The target was a DUF3558 domain-containing protein, with this sequence: MRSLPLPLALTARLAPVAVLATAGWALSSGPDTSPAAKERTPPDTTNRSASAPATEAATKTYATAPAPCDSLADKTVTSLVPGAKAAGKEIPSTDTKVRRTCSWNALKGYDYRWLDVSFEVMATDEAAQKSYKERVADRSGGGDVPGLGDGAYSVVNLTTEDKQQTREGTVLVRAANALVMITYNGSDFESKKAPGTTEINKGAIKAAKEAVAALRDG

The starting design was an 87-residue helical minibinder: MSRKEEIIRRILRYHVKQYPEEFAAAVEAYRNGDYDAAMEFLFAVGGALLELLGVDEDTSSEEVKLYKMEEIYEIVEEIMEELEAEQ

Predicted complex (target, then binder):
Amino acid sequence: MRSLPLPLALTARLAPVAVLATAGWALSSGPDTSPAAKERTPPDTTNRSASAPATEAATKTYATAPAPCDSLADKTVTSLVPGAKAAGKEIPSTDTKVRRTCSWNALKGYDYRWLDVSFEVMATDEAAQKSYKERVADRSGGGDVPGLGDGAYSVVNLTTEDKQQTREGTVLVRAANALVMITYNGSDFESKKAPGTTEINKGAIKAAKEAVAALRDG
Amino acid sequence: MSRKEEIIRRILRYHVKQYPEEFAAAVEAYRNGDYDAAMEFLFAVGGALLELLGVDEDTSSEEVKLYKMEEIYEIVEEIMEELEAEQ
């Protein structure tokens, strides 16, 4: 019986994991607050543009990410993640102005599925394009998804640990200064098999199309 | 290790690998006694997991939620140690 958790291990255990994660993502952190000055004038007029005539005033296509848990149709969620509540849950984040993520997960019988939708809003189109290219370059085995955003990439990976298969579908989309990332995954704890490549890929792309539409409309 | 415990560990391992910074912040919140933040995080990433443990966000007592949360964060810390050792 352990009355105390690990001694002093919190910072040591978190430091290696945090360093790995920080080294993986921190290189693209730019100043995200720069164009807020353009938004200071229309204070109480709705954020929803009534007539959308903002062609020449836009210095930044997307100022904030839309609510990610509203990005998918209820039917899409319940089809991809059987047993999940369609509302999902937003993952608490250290910087919600930069990145917002919704998660849906459910274990129906032994069939575990999880689906995440992330929006990341960057300071400039160039920063988003650079980050997009770097993330695509870090992956192998995928391909372009034509007609989705300003550029899109999908990949499906199969991993096996202790005979347990997992299939992970990833779709990354750039739209102007925003990145949209979908992960859609499955693993069955009875058969130890994963869903097929086509099912995972089609599901991830369907979610990505809906998330990009939500970004534009929102 | 029971079949149920194995499933819990595999689900947690997937999520820790996917969100390492967020899990680090959640563990810190838990260690600092911010149990509301730590629990909110677990229902976001592991709602199916908590249901498997018999925990319902709306109907389970605060005592049951806190007890199960402690069990889960102990496993999360073990997983973080395992992942650190694998690099």
């Amino acid at each position: 019986m352990r009355s105390l958790p690990l001694p002093l291990a919190l910072t040591a255990r978190l430091a290696p994991v945090a360093v790995l994660a920080t080294a993986g993502w921190a290189l693209s952190s730019g100043p995200d607050t720069s164009p807020a000055a353009k938004e200071r004038t229309p204070p109480d007029t709705t954020n929803r543009s009534a007539s959308a005539p903002a062609t020449e005033a836009a210095t930044k296509t997307y100022a904030t990410a839309p609510a990610p848990c509203d990005s998918l149709a209820d039917k899409t969620v319940t089809s991809l993640v059987p047993g999940a509540k369609a509302a999902g849950k937003e993952i608490p984040s250290t910087d919600t102005k930069v990145r917002r993520t919704c998660s849906w997960n459910a274990l129906k019988g032994y069939d575990y599925r999880w689906l995440d939708v992330s929006f990341e809003v960057m300071a400039t189109d160039e920063a988003a394009q650079k980050s997009y290219k770097e993330r695509v370059a870090d992956r192998s085995g995928g391909g372009d998804v034509p007609g989705l955003g300003d550029g899109a990439y999908s990949v499906v990976n199969l991993t096996t640990e202790d005979k347990q298969q997992t299939r992970e579908g990833t779709v990354l989309v750039r739209a102007a200064n925003a990145l949209v990332m979908i992960t859609y995954n499955g693993s069955d704890f009875e058969s130890k098999k994963a869903p097929g490549t086509t099912e995972i890929n089609k599901g991830a792309i369907k979610a990505a199309k809906e998330a990009v539409a939500a970004l534009r409309d929102g | 290790m029971s079949r149920k415990e194995e499933i819990i560990r595999r689900i947690l391992r997937y999520h820790v690998k996917q969100y390492p910074e967020e899990f680090a912040a959640a563990v810190e919140a838990y260690r600092n006694g911010d149990y509301d933040a730590a629990m909110e995080f677990l229902f976001a990433v592991g709602g199916a997991l908590l249901e498997l443990l018999g925990v319902d966000e709306d109907t389970s007592s605060e005592e049951v939620k806190l007890y199960k949360m402690e069990e889960i964060y102990e496993i999360v810390e073990e997983i973080m140690e395992e992942l650190e050792a694998e690099q």

The site lay mainly across the target's strands and adjoining loops. Binder helix 1 ran over target Y110, Y112, W114 and F189, near the acidic E161 and D116, while helix 3 met target I91, P92 and N105 to L107. All structures and outcomes here reflect a model's prediction, and none was measured in a laboratory. Each trial mutated the best design so far, called the reference, and was compared with it.

## Trial 1: Positions 17, 18, 24 and 31

With K17N/Q18L/A24S/R31Q, the modelled interface deteriorated sharply. Binder K17 had formed a salt bridge with target E161, which the shorter, neutral asparagine lost. L18 rested against target W114 but could not reproduce the glutamine's hydrogen bonds to W114, D116 and T183. The helix 2 mutations made no lasting contact, so the polar losses on helix 1 were the likelier cause.

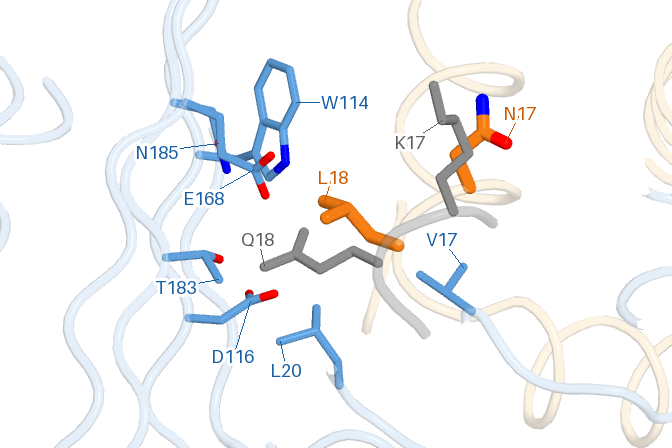
Q18L and K17N near target W114, D116 and T183, with old side chains gray, new ones orange and target residues blue. Dashes in these pictures mark polar contacts in a single prediction; a bond that most other predictions lack is treated as absent in the text.

## Trial 2: Positions 10, 22, 24 and 77

R10H/E22M/A24R/E77D left the score essentially level, and the reference stayed. Histidine kept binder position 10 against target Q164 and F189, while giving up the arginine's salt bridge to D162 and hydrogen bond to the E161 backbone. Binder M22 gained contact with target I91. Either the arginine's polar bonds mattered little or gains elsewhere offset them.

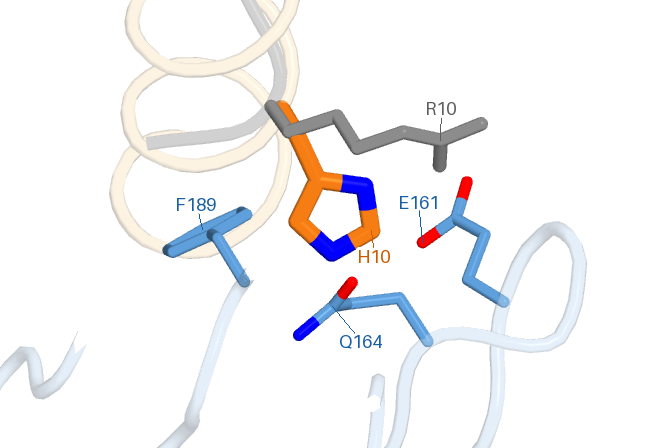
R10H beside target E161, Q164 and F189, with the old binder laid onto the new pose.

## Trial 3: Positions 46 and 57

G46H/E57Y was far inferior by the score. Tyrosine removed the salt bridge from binder loop residue E57 to target K89 and formed no stable contact instead. H46, like the glycine, only grazed target N105, but nearby binder A44 slipped off I91. Both the lost charge and added bulk in helix 3 may have contributed.

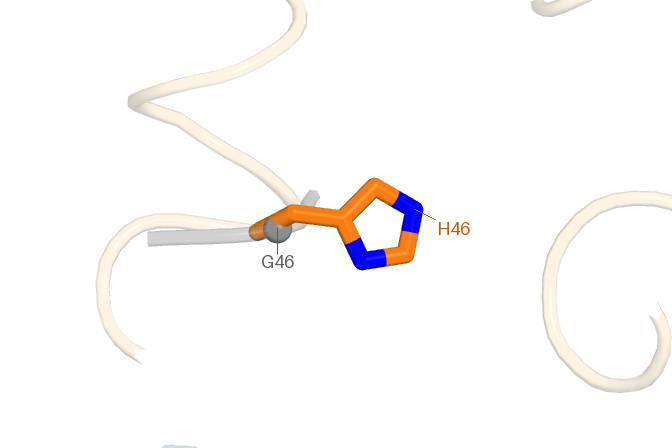
G46H, with the old binder laid onto the new pose and no target residue close enough to draw.

## Trial 4: Positions 57 and 81

The modelled interface deteriorated with E57M/E81A. Binder M57 still lay against target K89 but could not pair with its charge, and position 81 was out of contact throughout. Together with trial 3, this suggested that position 57 was useful for its negative charge.

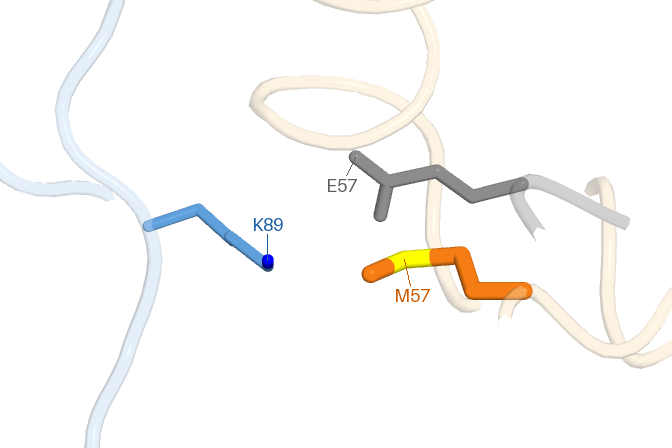
E57M next to target K89.

## Trial 5: Positions 14 and 43

Y14M/F43Y made no appreciable difference to the score and was not kept. Binder Y14 had covered target W114 and hydrogen-bonded to T166. Methionine lost that bond but settled among target Y112, W114 and N185, so a flexible hydrophobic side chain apparently could substitute. Either ring at binder position 43 merely brushed target K89.

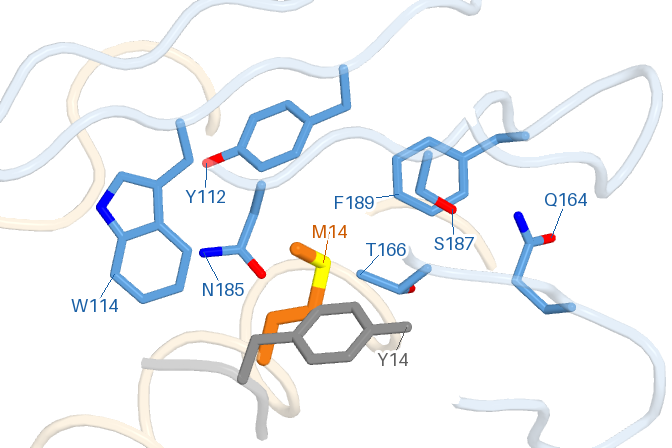
Y14M among target Y112, W114, T166 and N185.

## Trial 6: Positions 3, 19, 20 and 21

A large deterioration in the modelled interface followed R3K/Y19M/P20G/E21D. Binder K3 stayed on target Y110 but lacked the arginine's hydrogen bond to the F189 backbone. M19 lost the tyrosine's bond to target D116 and hardly reached I91, while binder Q18 let go of D116 and T183. Glycine in place of proline may also have loosened the start of helix 2.

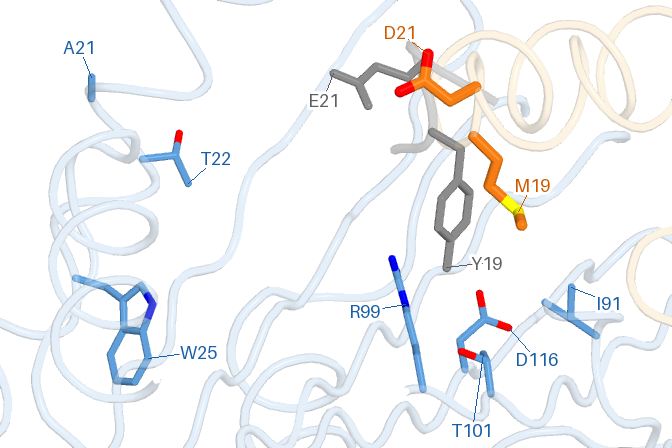
Y19M and E21D near target I91, R99, T101 and D116.

## Trial 7: Positions 20, 31, 40 and 84

P20E/R31L/E40Y/E84Q scored as inferior to the reference. Binder Y40 kept contact with target P92 and added a hydrogen bond to the E90 backbone, and the other new residues made no persistent contact. As the binder shifted, however, its Q18 lost the bond to target T183 and its Y19 stopped packing against D116, which may have outweighed the gain.

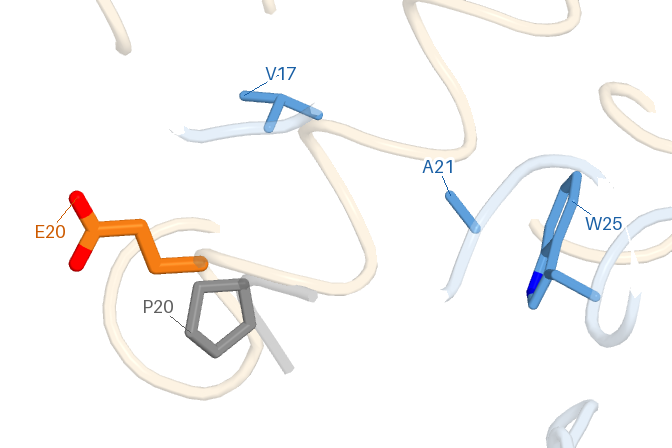
P20E near target V17, A21 and W25.

## Trial 8: Positions 10 and 19

R10F/Y19R improved the modelled interface and became the reference. Binder F10 traded the arginine's polar bonds for packing against target E161, Q164 and F189, a plausible fit for a ring beside an aromatic neighbor. R19 replaced the tyrosine's packing and hydrogen bond with a salt bridge to target D116.

Binder Y14 also switched its hydrogen bond from target T166 to E168, and Q18 lost its bonds to D116 and T183. Neither mutation was tried alone, so the credit could not be divided.

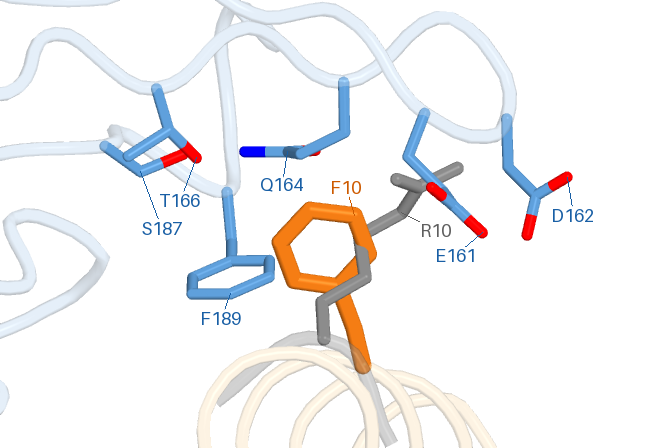
R10F beside target E161, D162, Q164 and F189.

## Trial 9: Positions 51 and 58

By the score, E51F/D58E was inferior. In the reference, binder D58 formed a salt bridge with target K85, whereas the longer glutamate scarcely met that lysine. F51 found no partner and probably left a hydrophobic ring exposed. Preserving the charge at position 58 had not been enough to preserve the ion pair.

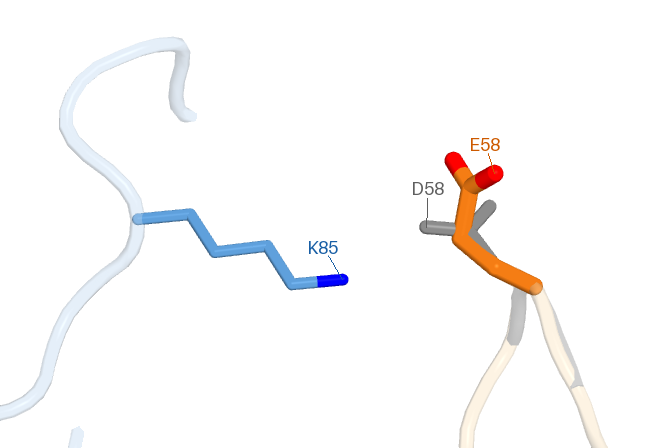
D58E near target K85, with the old binder laid onto the new pose.

## Trial 10: Positions 11 and 84

I11L/E84D caused the modelled interface to deteriorate. Binder L11 lay against target Y112 and F189 just as isoleucine had, and binder D84 retained the glutamate's salt bridge to target R13. The contacts did not explain this result.

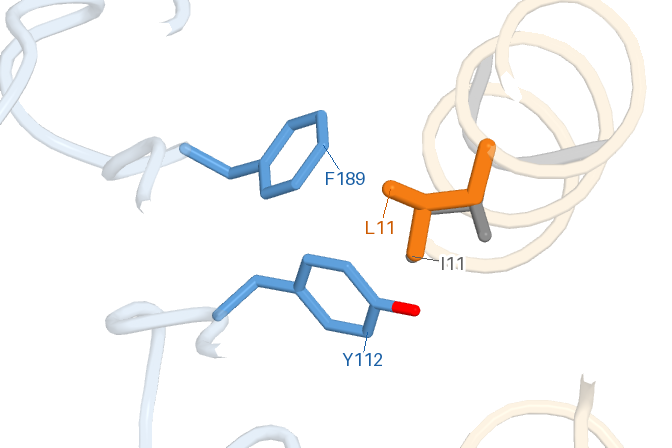
I11L against target Y112 and F189.

## Trial 11: Positions 7 and 20

I7K/P20A also proved inferior by the score. Binder I7 had spanned target Y110 and F189, but lysine reached only F189, and binder R3 lost its hydrogen bond to the F189 backbone. Position 20 had no stable contact either way. A charged, flexible side chain probably suited this aromatic patch less well than isoleucine.

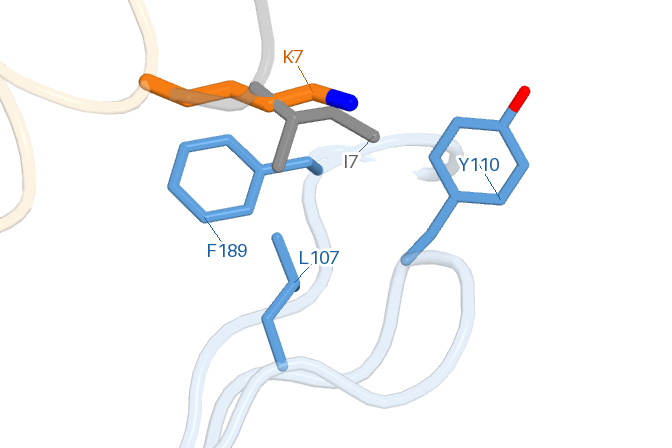
I7K near target L107, Y110 and F189.

## Trial 12: Positions 7, 19, 20 and 24

The modelled interface deteriorated greatly under I7A/R19F/P20H/A24Y. The small binder A7 lost target Y110, and binder R3 again lost its bond to F189. F19 packed against target I91, T101 and D116 but sacrificed the salt bridge, while H20 and Y24 remained unengaged. As in trial 6, a nonpolar residue at position 19 left the D116 carboxylate without that polar partner, a likely cost.

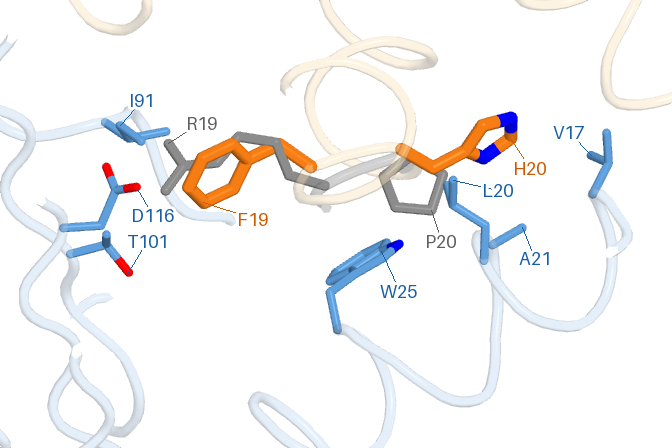
R19F and P20H near target I91, T101 and D116, with the old binder laid onto the new pose.

## Trial 13: Positions 7, 13, 44 and 58

I7V/R13L/A44R/D58E came out far inferior by the score. Binder L13 lost the salt bridge to target E161, and E58 lost the one to K85. Binder A44 had nestled against target K89 and I91, with a backbone hydrogen bond to N105; arginine gave up that arrangement and brought positive charge close to K89. Binder V7 kept its aromatic neighbors, although R3 lost its backbone partner. No single cause could be isolated.

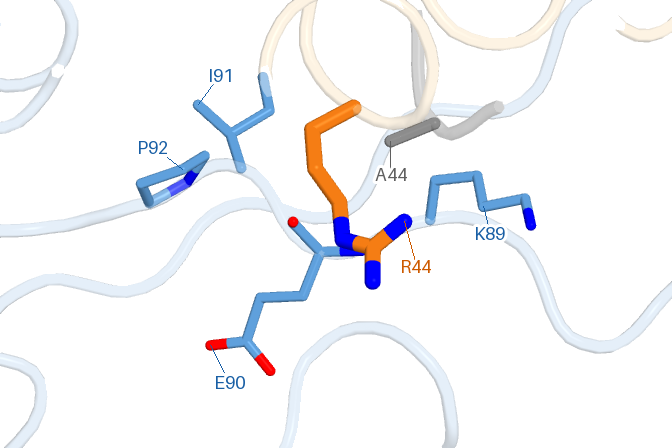
A44R beside target K89, E90, I91 and P92.

## Trial 14: Positions 31, 41, 43 and 46

With R31P/F41Y/F43V/G46V, the modelled interface deteriorated severely. The binder adopted a different pose, in which its Y41 no longer covered target I91 and P92 as phenylalanine had, and V43 and V46 made little or no contact. Proline in helix 2 and β-branched valines in helix 3 may have disturbed the helices themselves.

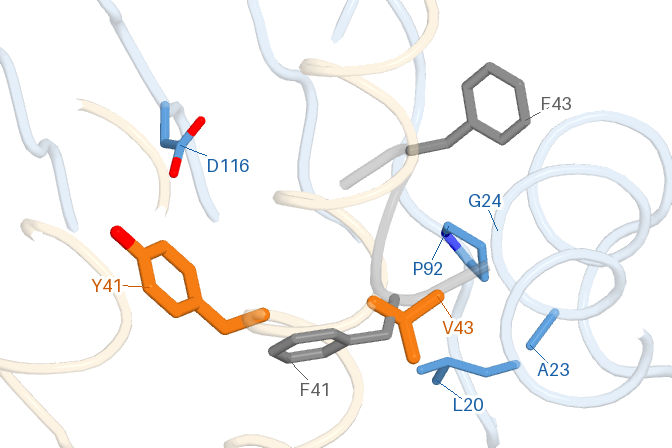
F41Y and F43V near target G24, P92 and D116, with the old binder laid onto the new pose.

## Trial 15: Positions 7 and 48

I7L/A48G was heavily inferior by the score. Binder L7 exchanged target Y110 for L107 while keeping F189. Binder A48 had fitted against target N105, A106 and Y112 and made a backbone hydrogen bond to N105, but glycine was left just skimming N105. Binder F41 also came off target I91 and P92. Removing the methyl group may have unseated helix 3, despite new backbone bonds from binder positions 46 and 47.

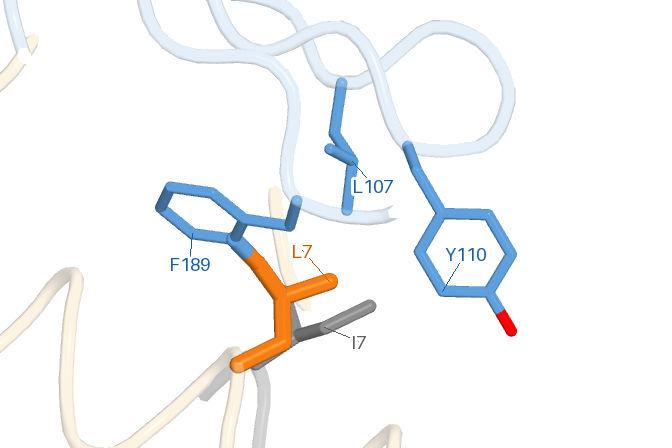
I7L near target L107, Y110 and F189.

## Trial 16: Positions 44 and 47

A44N/G47F brought a steep deterioration of the modelled interface. Both original binder residues had made backbone hydrogen bonds to target N105, and both replacements lost them, leaving only glancing contacts. Binder F10 also lost its packing on target E161, as did Y14 on E168. Larger side chains probably held helix 3 away from the strand.

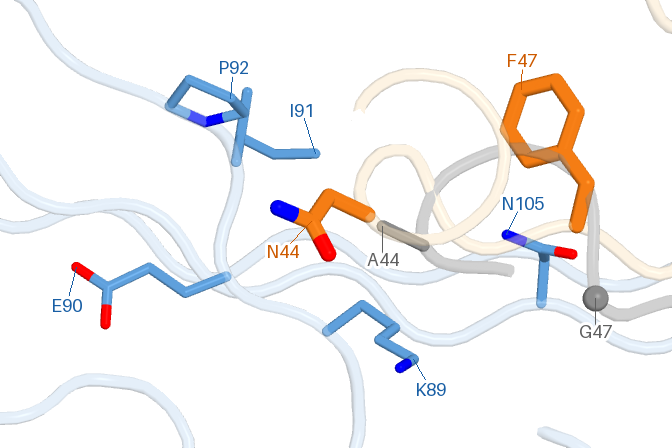
A44N and G47F near target K89, I91, P92 and N105.

## Trial 17: Positions 15, 18, 40 and 52

H15Q/Q18Y/E40D/L52Y was superior by the score and became the reference. Binder Q18 had been left with only a faint contact to target E168, whereas tyrosine lay against W114 and hydrogen-bonded to T183, combining packing with a polar group that the leucine of trial 1 lacked. Binder D40 traded contact with target P92 for a salt bridge to K89.

Binder Q15 kept the histidine's hydrogen bond to target Y112 but not its packing on W114, and Y52 stayed on L107. Positions 18 and 40 offered the clearest explanations, though neither was isolated.

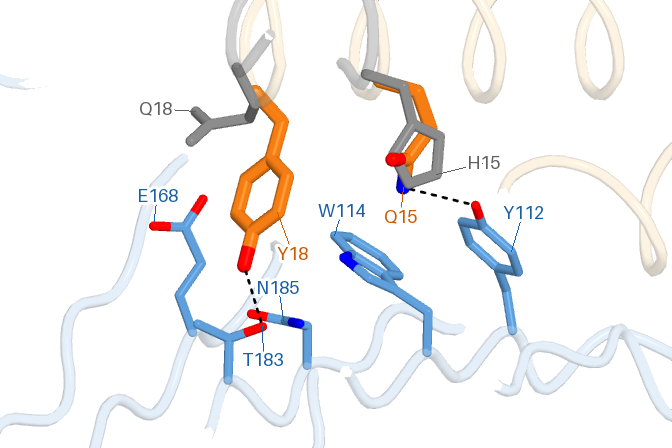
Q18Y and H15Q near target Y112, W114, E168 and T183.

## What the predictions favored

The best design overall came from trial 17 and carried R10F/H15Q/Q18Y/Y19R/E40D/L52Y. It was superior to the start by the score, and its interface was predicted with confidence.

Its sequence was: MSRKEEIIRFILRYQVKYRPEEFAAAVEAYRNGDYDAAMDFLFAVGGALLEYLGVDEDTSSEEVKLYKMEEIYEIVEEIMEELEAEQ

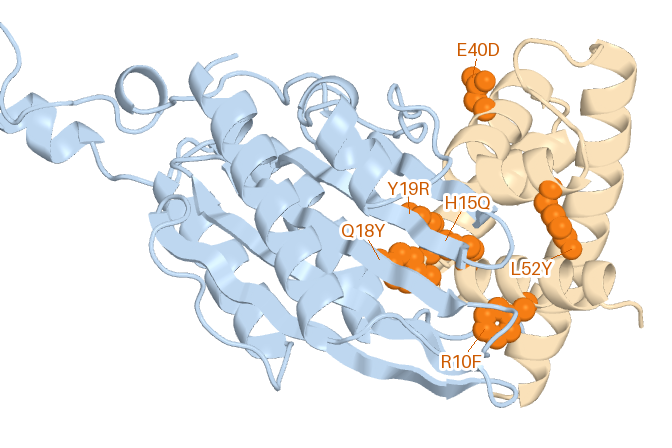
The final complex, with the target pale blue, the binder pale orange and side chains that differ from the start as orange spheres.

On helix 1, the predictions favored hydrophobic side chains over the target's aromatic patch: binder I7, F10 and I11 around target Y110, Y112 and F189. Tyrosines at binder positions 14 and 18 covered target W114 while making hydrogen bonds, although methionine seemed tolerable at 14. Every design that replaced I7 scored lower, though each carried other mutations.

On helix 3, they favored small residues at binder positions 44, 47 and 48, letting the backbone approach target N105, with F41 and V45 against target I91. Around the edges, they favored complementary charges: binder R13 and K17 for target E161, R19 for D116, D40 and E57 for K89, and D58 for K85.

The changes to avoid, judging from these mostly combined mutations, were bulk on the close face of helix 3, glycine at binder position 48, a nonpolar residue at 19, loss of the acid at 57, lengthening of the acid at 58, and positive charge beside target K89.